A binder for this site on a Streptomyces Hsp70 family protein has to satisfy several kinds of chemistry at once. The surface offers strand backbone that can hydrogen-bond, nonpolar side chains, and charges of both signs, and any polar group stripped of water needs a new partner. Here a 64-residue minibinder is mutated in rounds, each variant being made from and compared with the working design, the best so far. All structures and binding changes are computed, and none is measured at the bench.

Target sequence: MARAVGIDLGTTNSVVSVLEGGEPTVITNSEGARTTPSVVAFSKNGEVLVGEVAKRQAVTNVERTARSIKRHMGDHDWRFPEHGDIDGKRYRPQEISARVLQKLKRDAEAYLGEDVTDAVITVPAYFD

Starting binder: RITLREAAEIFGFPGREIPREDLSPDARALLRRALRESRGLVAVVRREGDRITRLYAEDASENF

Computed backbone of the complex, before any changes:
């Protein structure tokens, strides 16, 4: 029982859609928005926050909040944080993006009431 | 600028490609639309067990 969703991984925000009647429909996320900020934060109590929640706490958690990760996706040497670590670990861009994808999957499953096993993901080639 | 290898790393490099014929009707329809509308790489990622382990990727700038 495989449902598939479409994911547009934008540099600032991500959008999820699903086919309904053969047409893509943008899914509203768990916060009631049609977009999810591409922000991941490692809270001080050990939680991983994604999206608007991560964005809201960024000013008070600057060193543990990763944003604009997509501009580093082709840089295999880049790590987050760029200096120091998060509880002894440093993360590759794809590890950070995986957290965004996990949230998008959960939001899609909540909207559909079904499991989502496949995602069709669009990554912009360039915008320079 | 994004190569196939770079795309695989972006998605956690899940290992083996999903054969195109194994894509579900939903996945194929979404893929077709994405390839028409995108100027970048389009990938299909599948979960296997607890992990995302499969990747099918095409450069959307190339004709099907």
């Amino acid at each position: 029982m495989a449902r598939a969703v479409g994911i547009d991984l934008g540099t600032t925000n991500s959008v999820v859609s699903v086919l309904e009647g053969g047409e893509p429909t943008v899914i509203t996320n768990s916060e009631g928005a049609r977009t999810t900020p591409s922000v991941v934060a490692f809270s001080k109590n050990g939680e991983v926050l994604v999206g608007e929640v991560a964005k809201r706490q960024a000013v008070t958690n600057v060193e543990r909040t990763a944003r604009s990760i997509k501009r580093h996706m082709g840089d295999h040497d880049w790590r987050f944080p760029e200096h120091g670590d998060i509880d002894g670990k440093r993360y590759r861009p794809q590890e950070i993006s995986a957290r965004v994808l996990q949230k998008l999957k959960r939001d899609a499953e909540a909207y559909l009431g079904e499991d989502v096993t496949d995602a069709v993901i669009t990554v912009p080639a360039y915008f320079d | 600028r994004i190569t196939l290898r770079e795309a695989a790393e972006i998605f956690g490099f899940p290992g083996r490609e999903i054969p195109r014929e194994d894509l579900s009707p939903d996945a194929r329809a979404l893929l077709r639309r994405a390839l028409r509308e995108s100027r970048g790489l389009v990938a299909v990622v599948r979960r296997e067990g607890d992990r995302i382990t499969r990747l099918y990727a095409e450069d959307a700038s190339e004709n099907f």

The binder's first strand, through L41, A43, V45 and R47, pairs with the target's backbone from V123 to T117. Its second helix lies across the target's sheet, and its first helix reaches target M73 and Q94.

The first round, D26M+L31E, is predicted to impair binding. In the binder's second helix, D26 forms a salt bridge with target R3, and L31 rests on target V120. The variant cannot be placed reliably, but removing a charge pair and setting a carboxylate against a valine could both be costly.

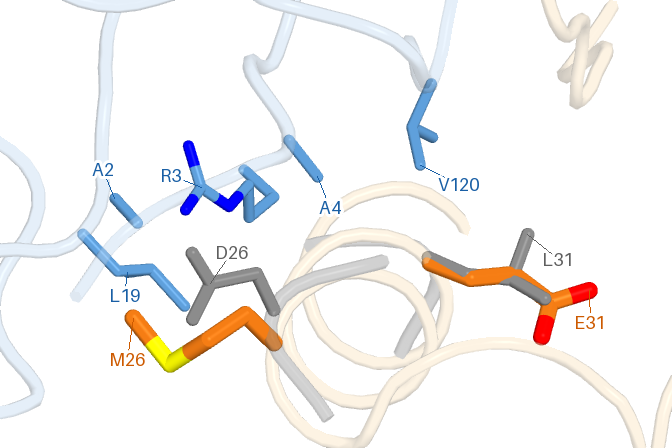
D26M+L31E near target R3, A4 and V120, with old side chains gray, new ones orange and target residues blue. Each close-up shows one of several predicted models, with close polar atoms joined by dashes; the text follows the consensus of the predictions, so the two can differ.

With R33W, computed binding is essentially unchanged. The arginine, also in the second helix, pairs with target E23, hydrogen-bonds to the backbone of target G22 and lies on target P24. Tryptophan keeps only the proline contact, suggesting that the polar interactions are dispensable or replaceable. The working design stays as it is.

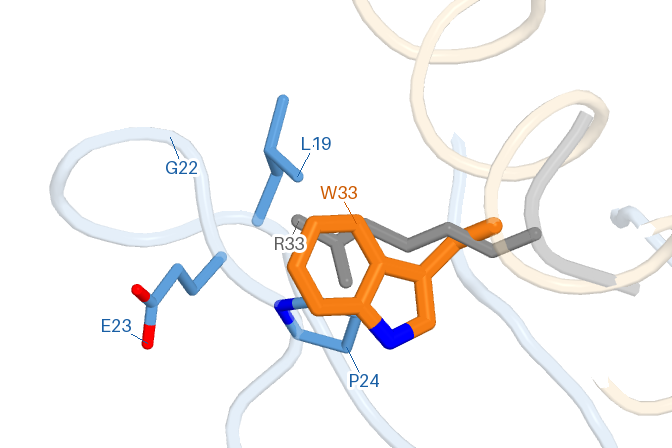
R33W beside target G22, E23 and P24.

D26I+L30K sends computed binding sharply down, and the model finds no dependable placement. Binder L30 covers a largely nonpolar patch made of target A4, V5, G6, L19 and V120. Burying a lysine there should be expensive, though the simultaneous loss of the salt bridge to target R3 may contribute.

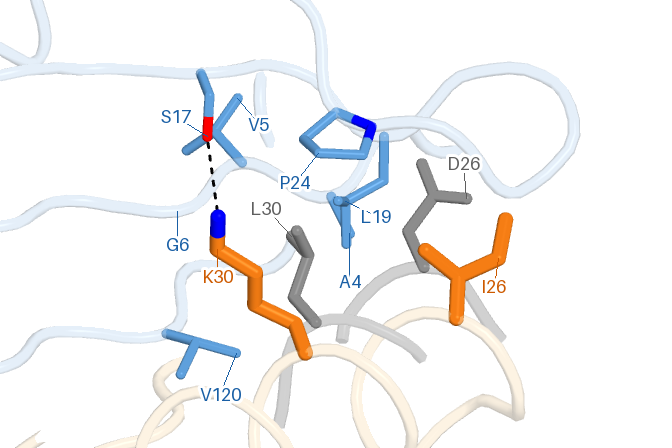
D26I+L30K with target A4, V5, G6, L19 and V120.

D26F+R33L is predicted to impair binding, again leaving the geometry uncertain. Both salt bridges of the second helix, to target R3 and E23, become impossible. Since tryptophan is tolerated at 33, I suspect position 26, although leucine at 33 has not been tested alone.

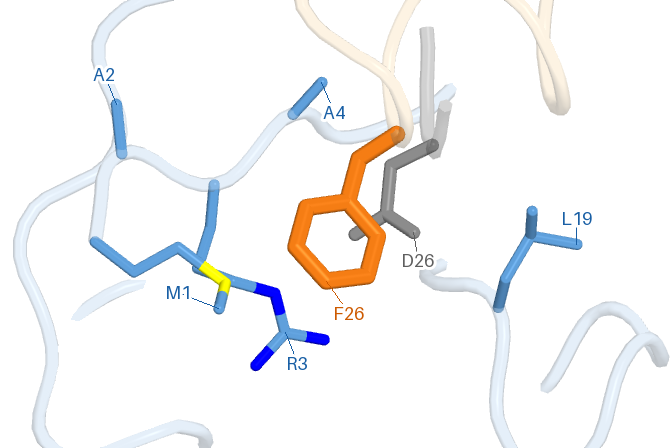
D26F near target R3, A4 and L19.

For R1F+V44F, computed binding goes down. The binder's N-terminal arginine pairs with target D128, while V44, in the pairing strand, only grazes target A119 and V120. Lost charge pairing or a ring crowding the strand could be responsible, and without a trustworthy complex I cannot choose.

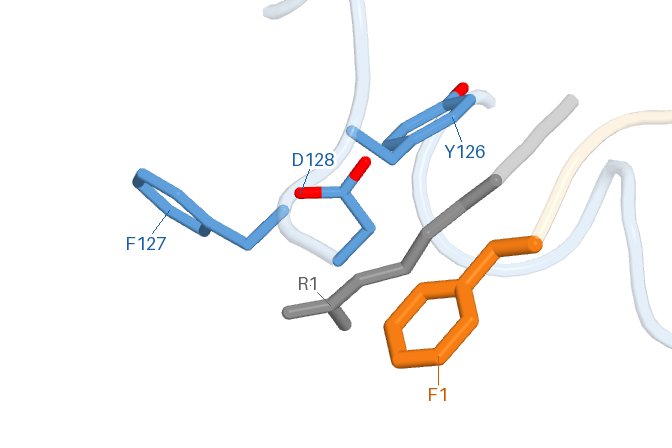
R1F beside target Y126, F127 and D128.

V42L+R46N also lowers computed binding. Binder V42 has only marginal contact with target V120, I121 and T122, whereas R46 lies against target D118 and forms a salt bridge with it. No reliable structure emerges, but asparagine lacks the charge, and both replacements generally favor a strand less than the originals do.

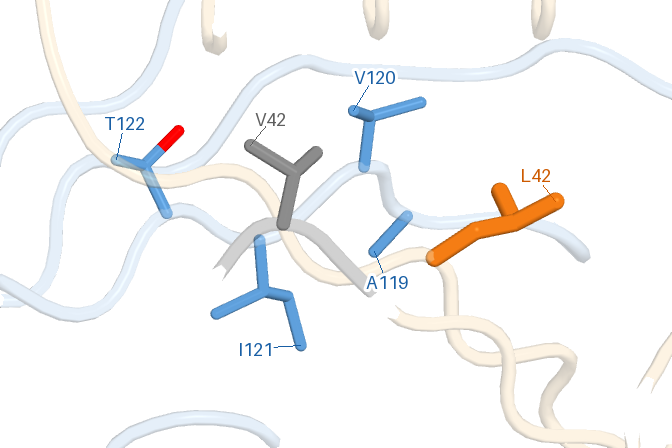
V42L, laid onto the earlier design's pose, with target A119 to T122.

S24D+R46Y is predicted to impair binding severely, with no convincing docked arrangement. Binder S24, in the loop before the second helix, just brushes target A2, A4 and D118. The pair brings a negative charge near that aspartate while removing its arginine partner, a plausible double penalty.

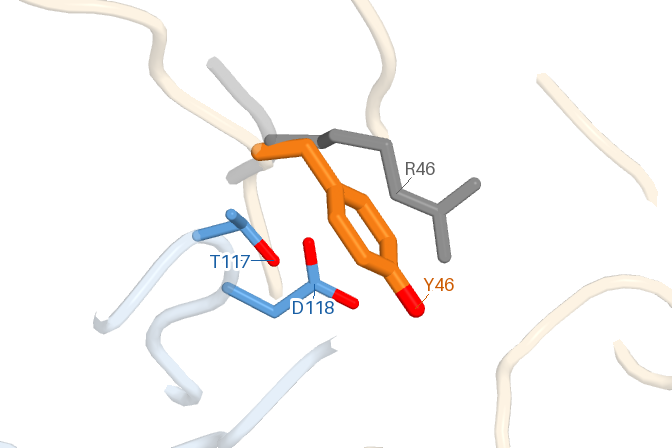
R46Y, laid onto the earlier design's pose, beside target T117 and D118.

R47F, by itself, is predicted to improve binding. At this end of the pairing strand, the arginine lies against target K105, positive beside positive. Phenylalanine keeps the backbone hydrogen bonding to target T117 and packs against both that residue and K105. The likely gain is relief of repulsion, with a ring that suits the lysine's hydrocarbon stem. Binder G49 also gains a backbone hydrogen bond to target K105, and R47F enters the working design.

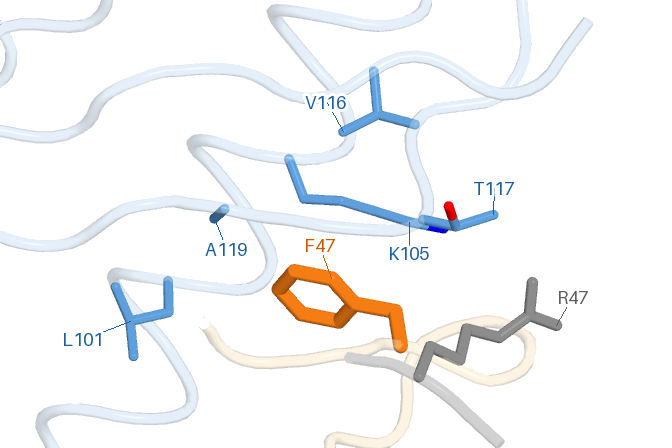
R47F among target L101, K105, T117 and A119.

With I2L+A43V, computed binding goes up, and both mutations are carried forward. Binder position 2 has no persistent target contact before or after, and position 43 keeps its backbone pairing with target I121. Elsewhere, binder I10 picks up target F127, and binder F11 reaches target L101. Valine's preference for strands may steady the pairing, but neither mutation can claim the credit alone.

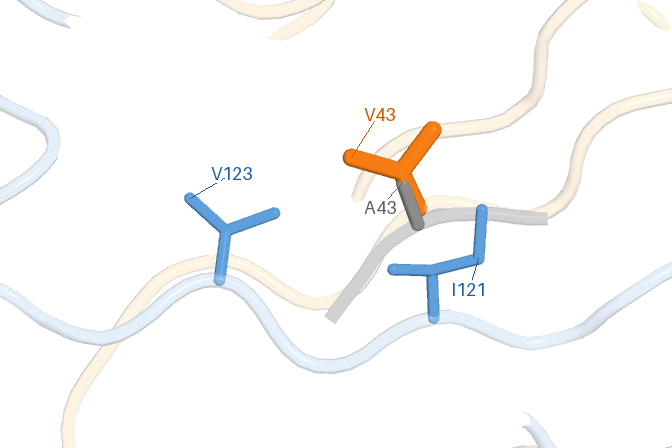
A43V beside target I121 and V123.

I10R+L30V leaves computed binding about level and is not kept. In the first helix, R10 retains the contact with target F127 and adds a backbone hydrogen bond to target G74. The smaller V30 loses target V5 but still covers A4, L19 and V120 there. Either both changes are harmless, or a gain offsets a loss.

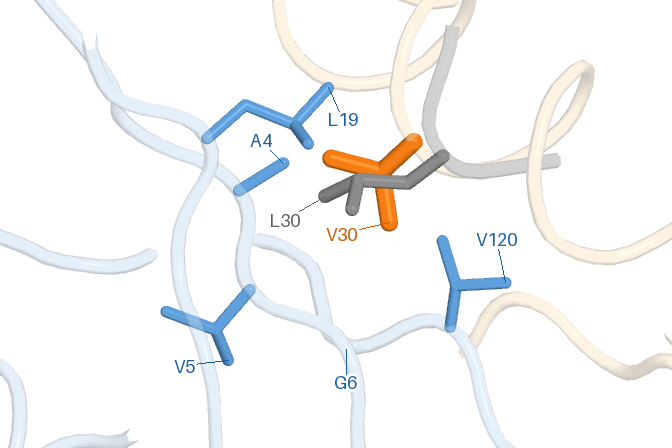
L30V over target A4, V5, G6, L19 and V120.

V45I+D50E makes no appreciable difference to predicted binding. Isoleucine repeats valine's backbone pairing with target A119 and its packing on target A119 and I121. In the loop after the strand, glutamate preserves the salt bridges to target K105 and R106 and adds a backbone hydrogen bond to target Q102. The chemistry is largely conserved, and neither mutation is retained.

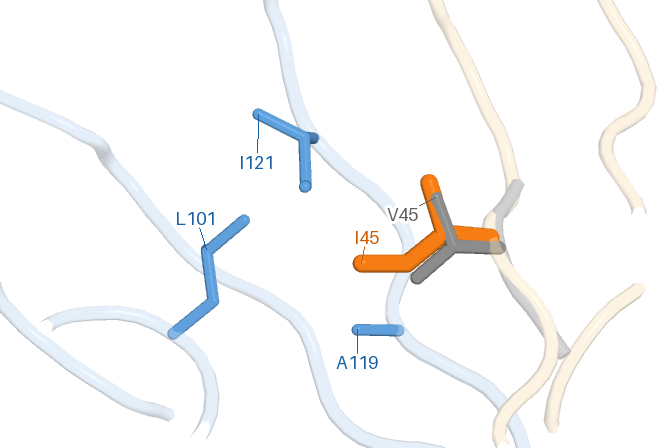
V45I with target L101, A119 and I121.

I10R+R54M is predicted to improve binding and becomes the working design. R10 again bonds to target G74, backbone to backbone, this time giving up target F127. Position 54, in the binder's second strand, has no lasting target contact as either residue. The neighborhood rearranges: binder F13 settles on target Q94 and L101, while binder F11 leaves target L101 and I121. The effect may be indirect, and the contacts do not say which mutation drives it.

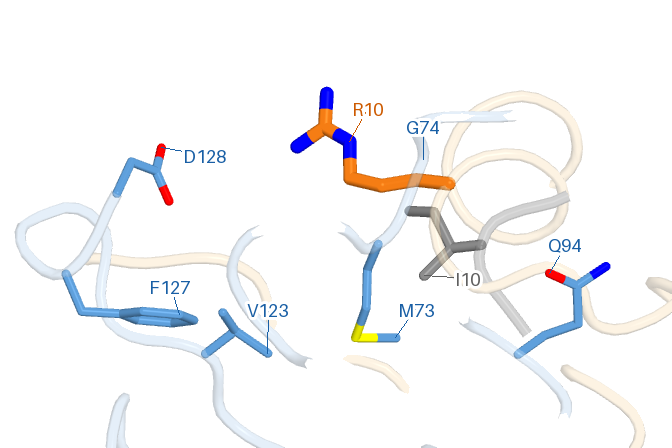
I10R near target M73, G74 and F127.

On introducing G12A+L30S, computed binding goes down. Alanine, in the loop after the first helix, turns a glancing contact with target Q94 into packing. Serine, however, keeps only target V120 out of the patch that leucine covers. A small polar residue on that surface is the likelier culprit, although losing glycine's flexibility could also matter.

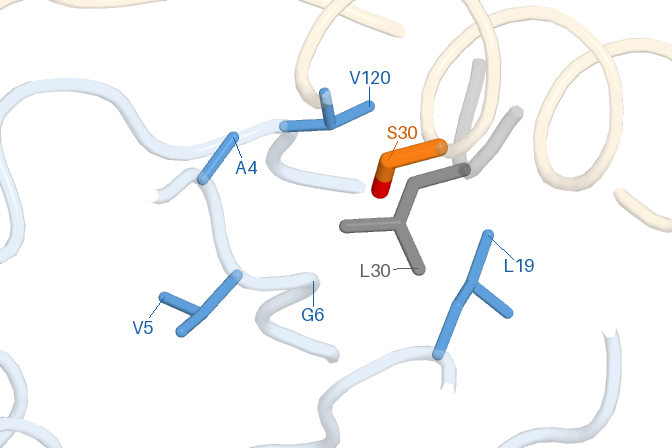
L30S over target A4, V5, G6, L19 and V120.

R33H has no clear effect on computed binding, so arginine stays. Histidine loses the salt bridge to target E23, hydrogen-bonds to the backbone of target G22 and remains on target P24. Arginine, tryptophan and histidine all cover that proline, which may matter more than the charge.

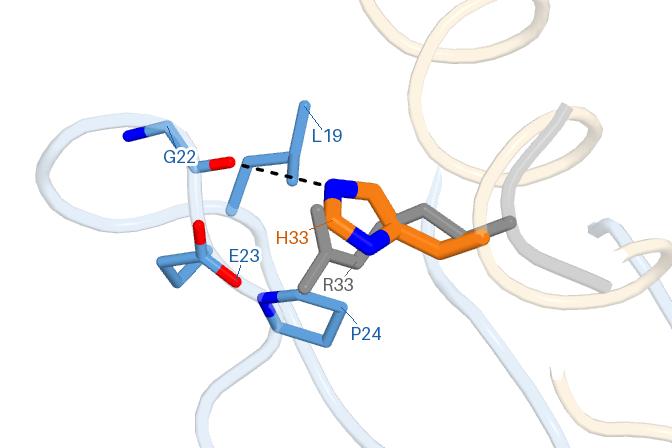
R33H beside target G22, E23 and P24.

L41K+V44P is predicted to impair binding greatly. K41 keeps the backbone pairing with target V123, packs on it and even gains a salt bridge to target D128. Like the valine, P44 hardly meets target A119 and V120, but binder V43 loses its packing on target I121, and binder D26 loses some of its hold on target R3 and A4. Proline lacks an amide hydrogen and restricts the backbone, so I suspect it distorts the strand, though the lysine is not cleared.

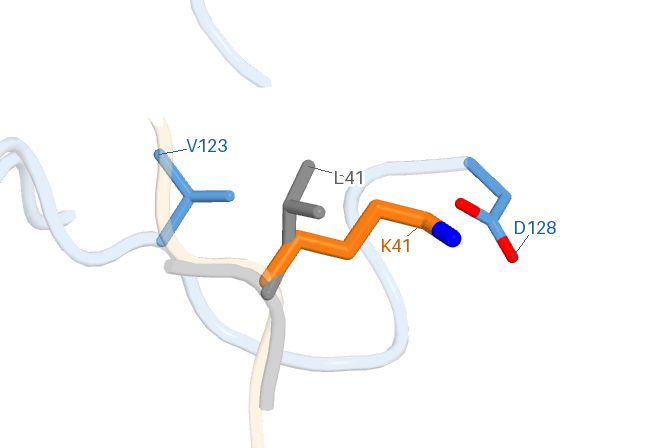
L41K with target V123 and D128.

After G49S, computed binding is much the same, and glycine remains. In the loop following the pairing strand, G49 now makes a backbone hydrogen bond to target Q102, a residue that serine merely skims. That bond apparently contributes little.

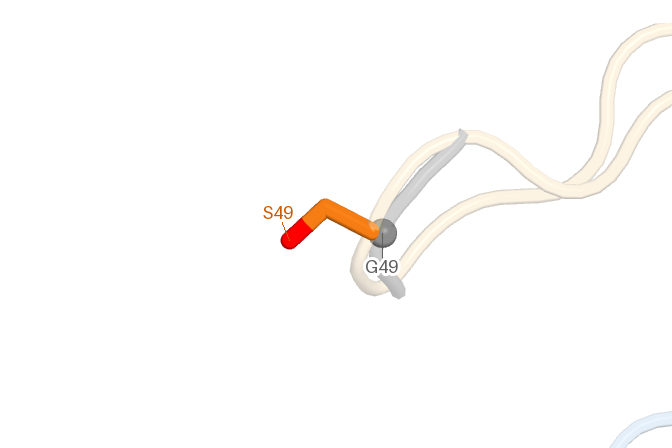
G49S, with no target residue close enough to be drawn.

R10A+F47Y likewise holds computed binding steady and is set aside. Alanine preserves the backbone bond to target G74, suggesting that it does not need arginine's side chain. Tyrosine keeps phenylalanine's packing, which now spans target L101, Q102, K105 and A119, and adds a hydrogen bond to the backbone of target L101. The hydroxyl brings no evident benefit, perhaps because it must shed water to make that bond.

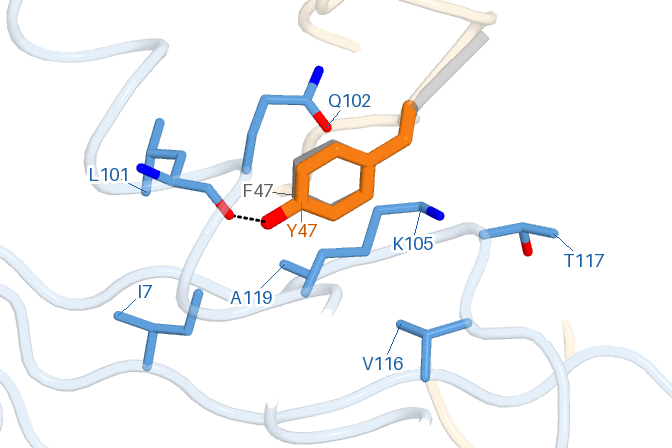
F47Y among target L101, Q102, K105 and A119.

D26E is predicted neither to improve nor to impair binding, and aspartate stays. Glutamate reproduces the salt bridge to target R3, the hydrogen bond to the backbone of target A4 and the packing on both. Set beside the methionine, isoleucine and phenylalanine variants, this suggests that the carboxylate matters more than its exact reach.

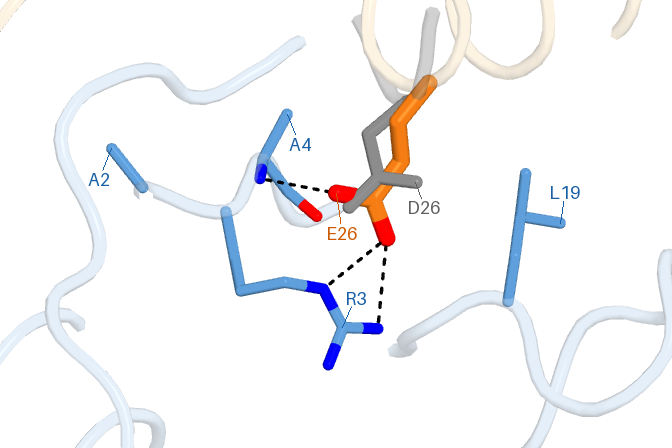
D26E beside target R3 and A4.

The best design overall carries I2L+I10R+A43V+R47F+R54M. Its modelled interface is confident, and it is predicted to bind far better than the starting binder.

Final binder: RLTLREAAERFGFPGREIPREDLSPDARALLRRALRESRGLVVVVRFEGDRITMLYAEDASENF

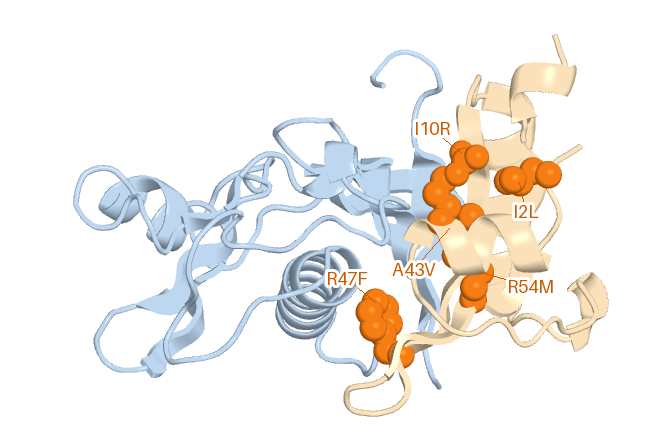
The whole final complex, with the target pale blue, the binder pale orange and side chains that differ from the start as orange spheres.

The predictions favor a binder built around a regular strand, with positions 41, 43, 45 and 47 pairing with target V123, I121, A119 and T117. Valine at 43 and valine or isoleucine at 45 suit the surface of target I121. The clearest single lesson is at binder 47, where an uncharged aromatic ring is preferred to arginine beside target K105.

On the second helix, they favor a nonpolar side chain at 30, leucine or perhaps valine, over target A4, L19 and V120, with binder L31 alongside. Binder 26 appears to want an acid for target R3, and binder 46 an arginine for target D118. Position 33 is more permissive, accepting several side chains that cover target P24. Around the first helix, the final model has binder F11 on target M73, binder F13 on target Q94, A98 and L101, and the backbone of position 10 bonded to target G74.

The changes to avoid are lysine or serine at binder 30, a nonpolar residue at 26, loss of the arginine at 46, and proline or a bulky ring at 44. Each of these warnings comes from paired mutations, so they are less certain than the preference at 47.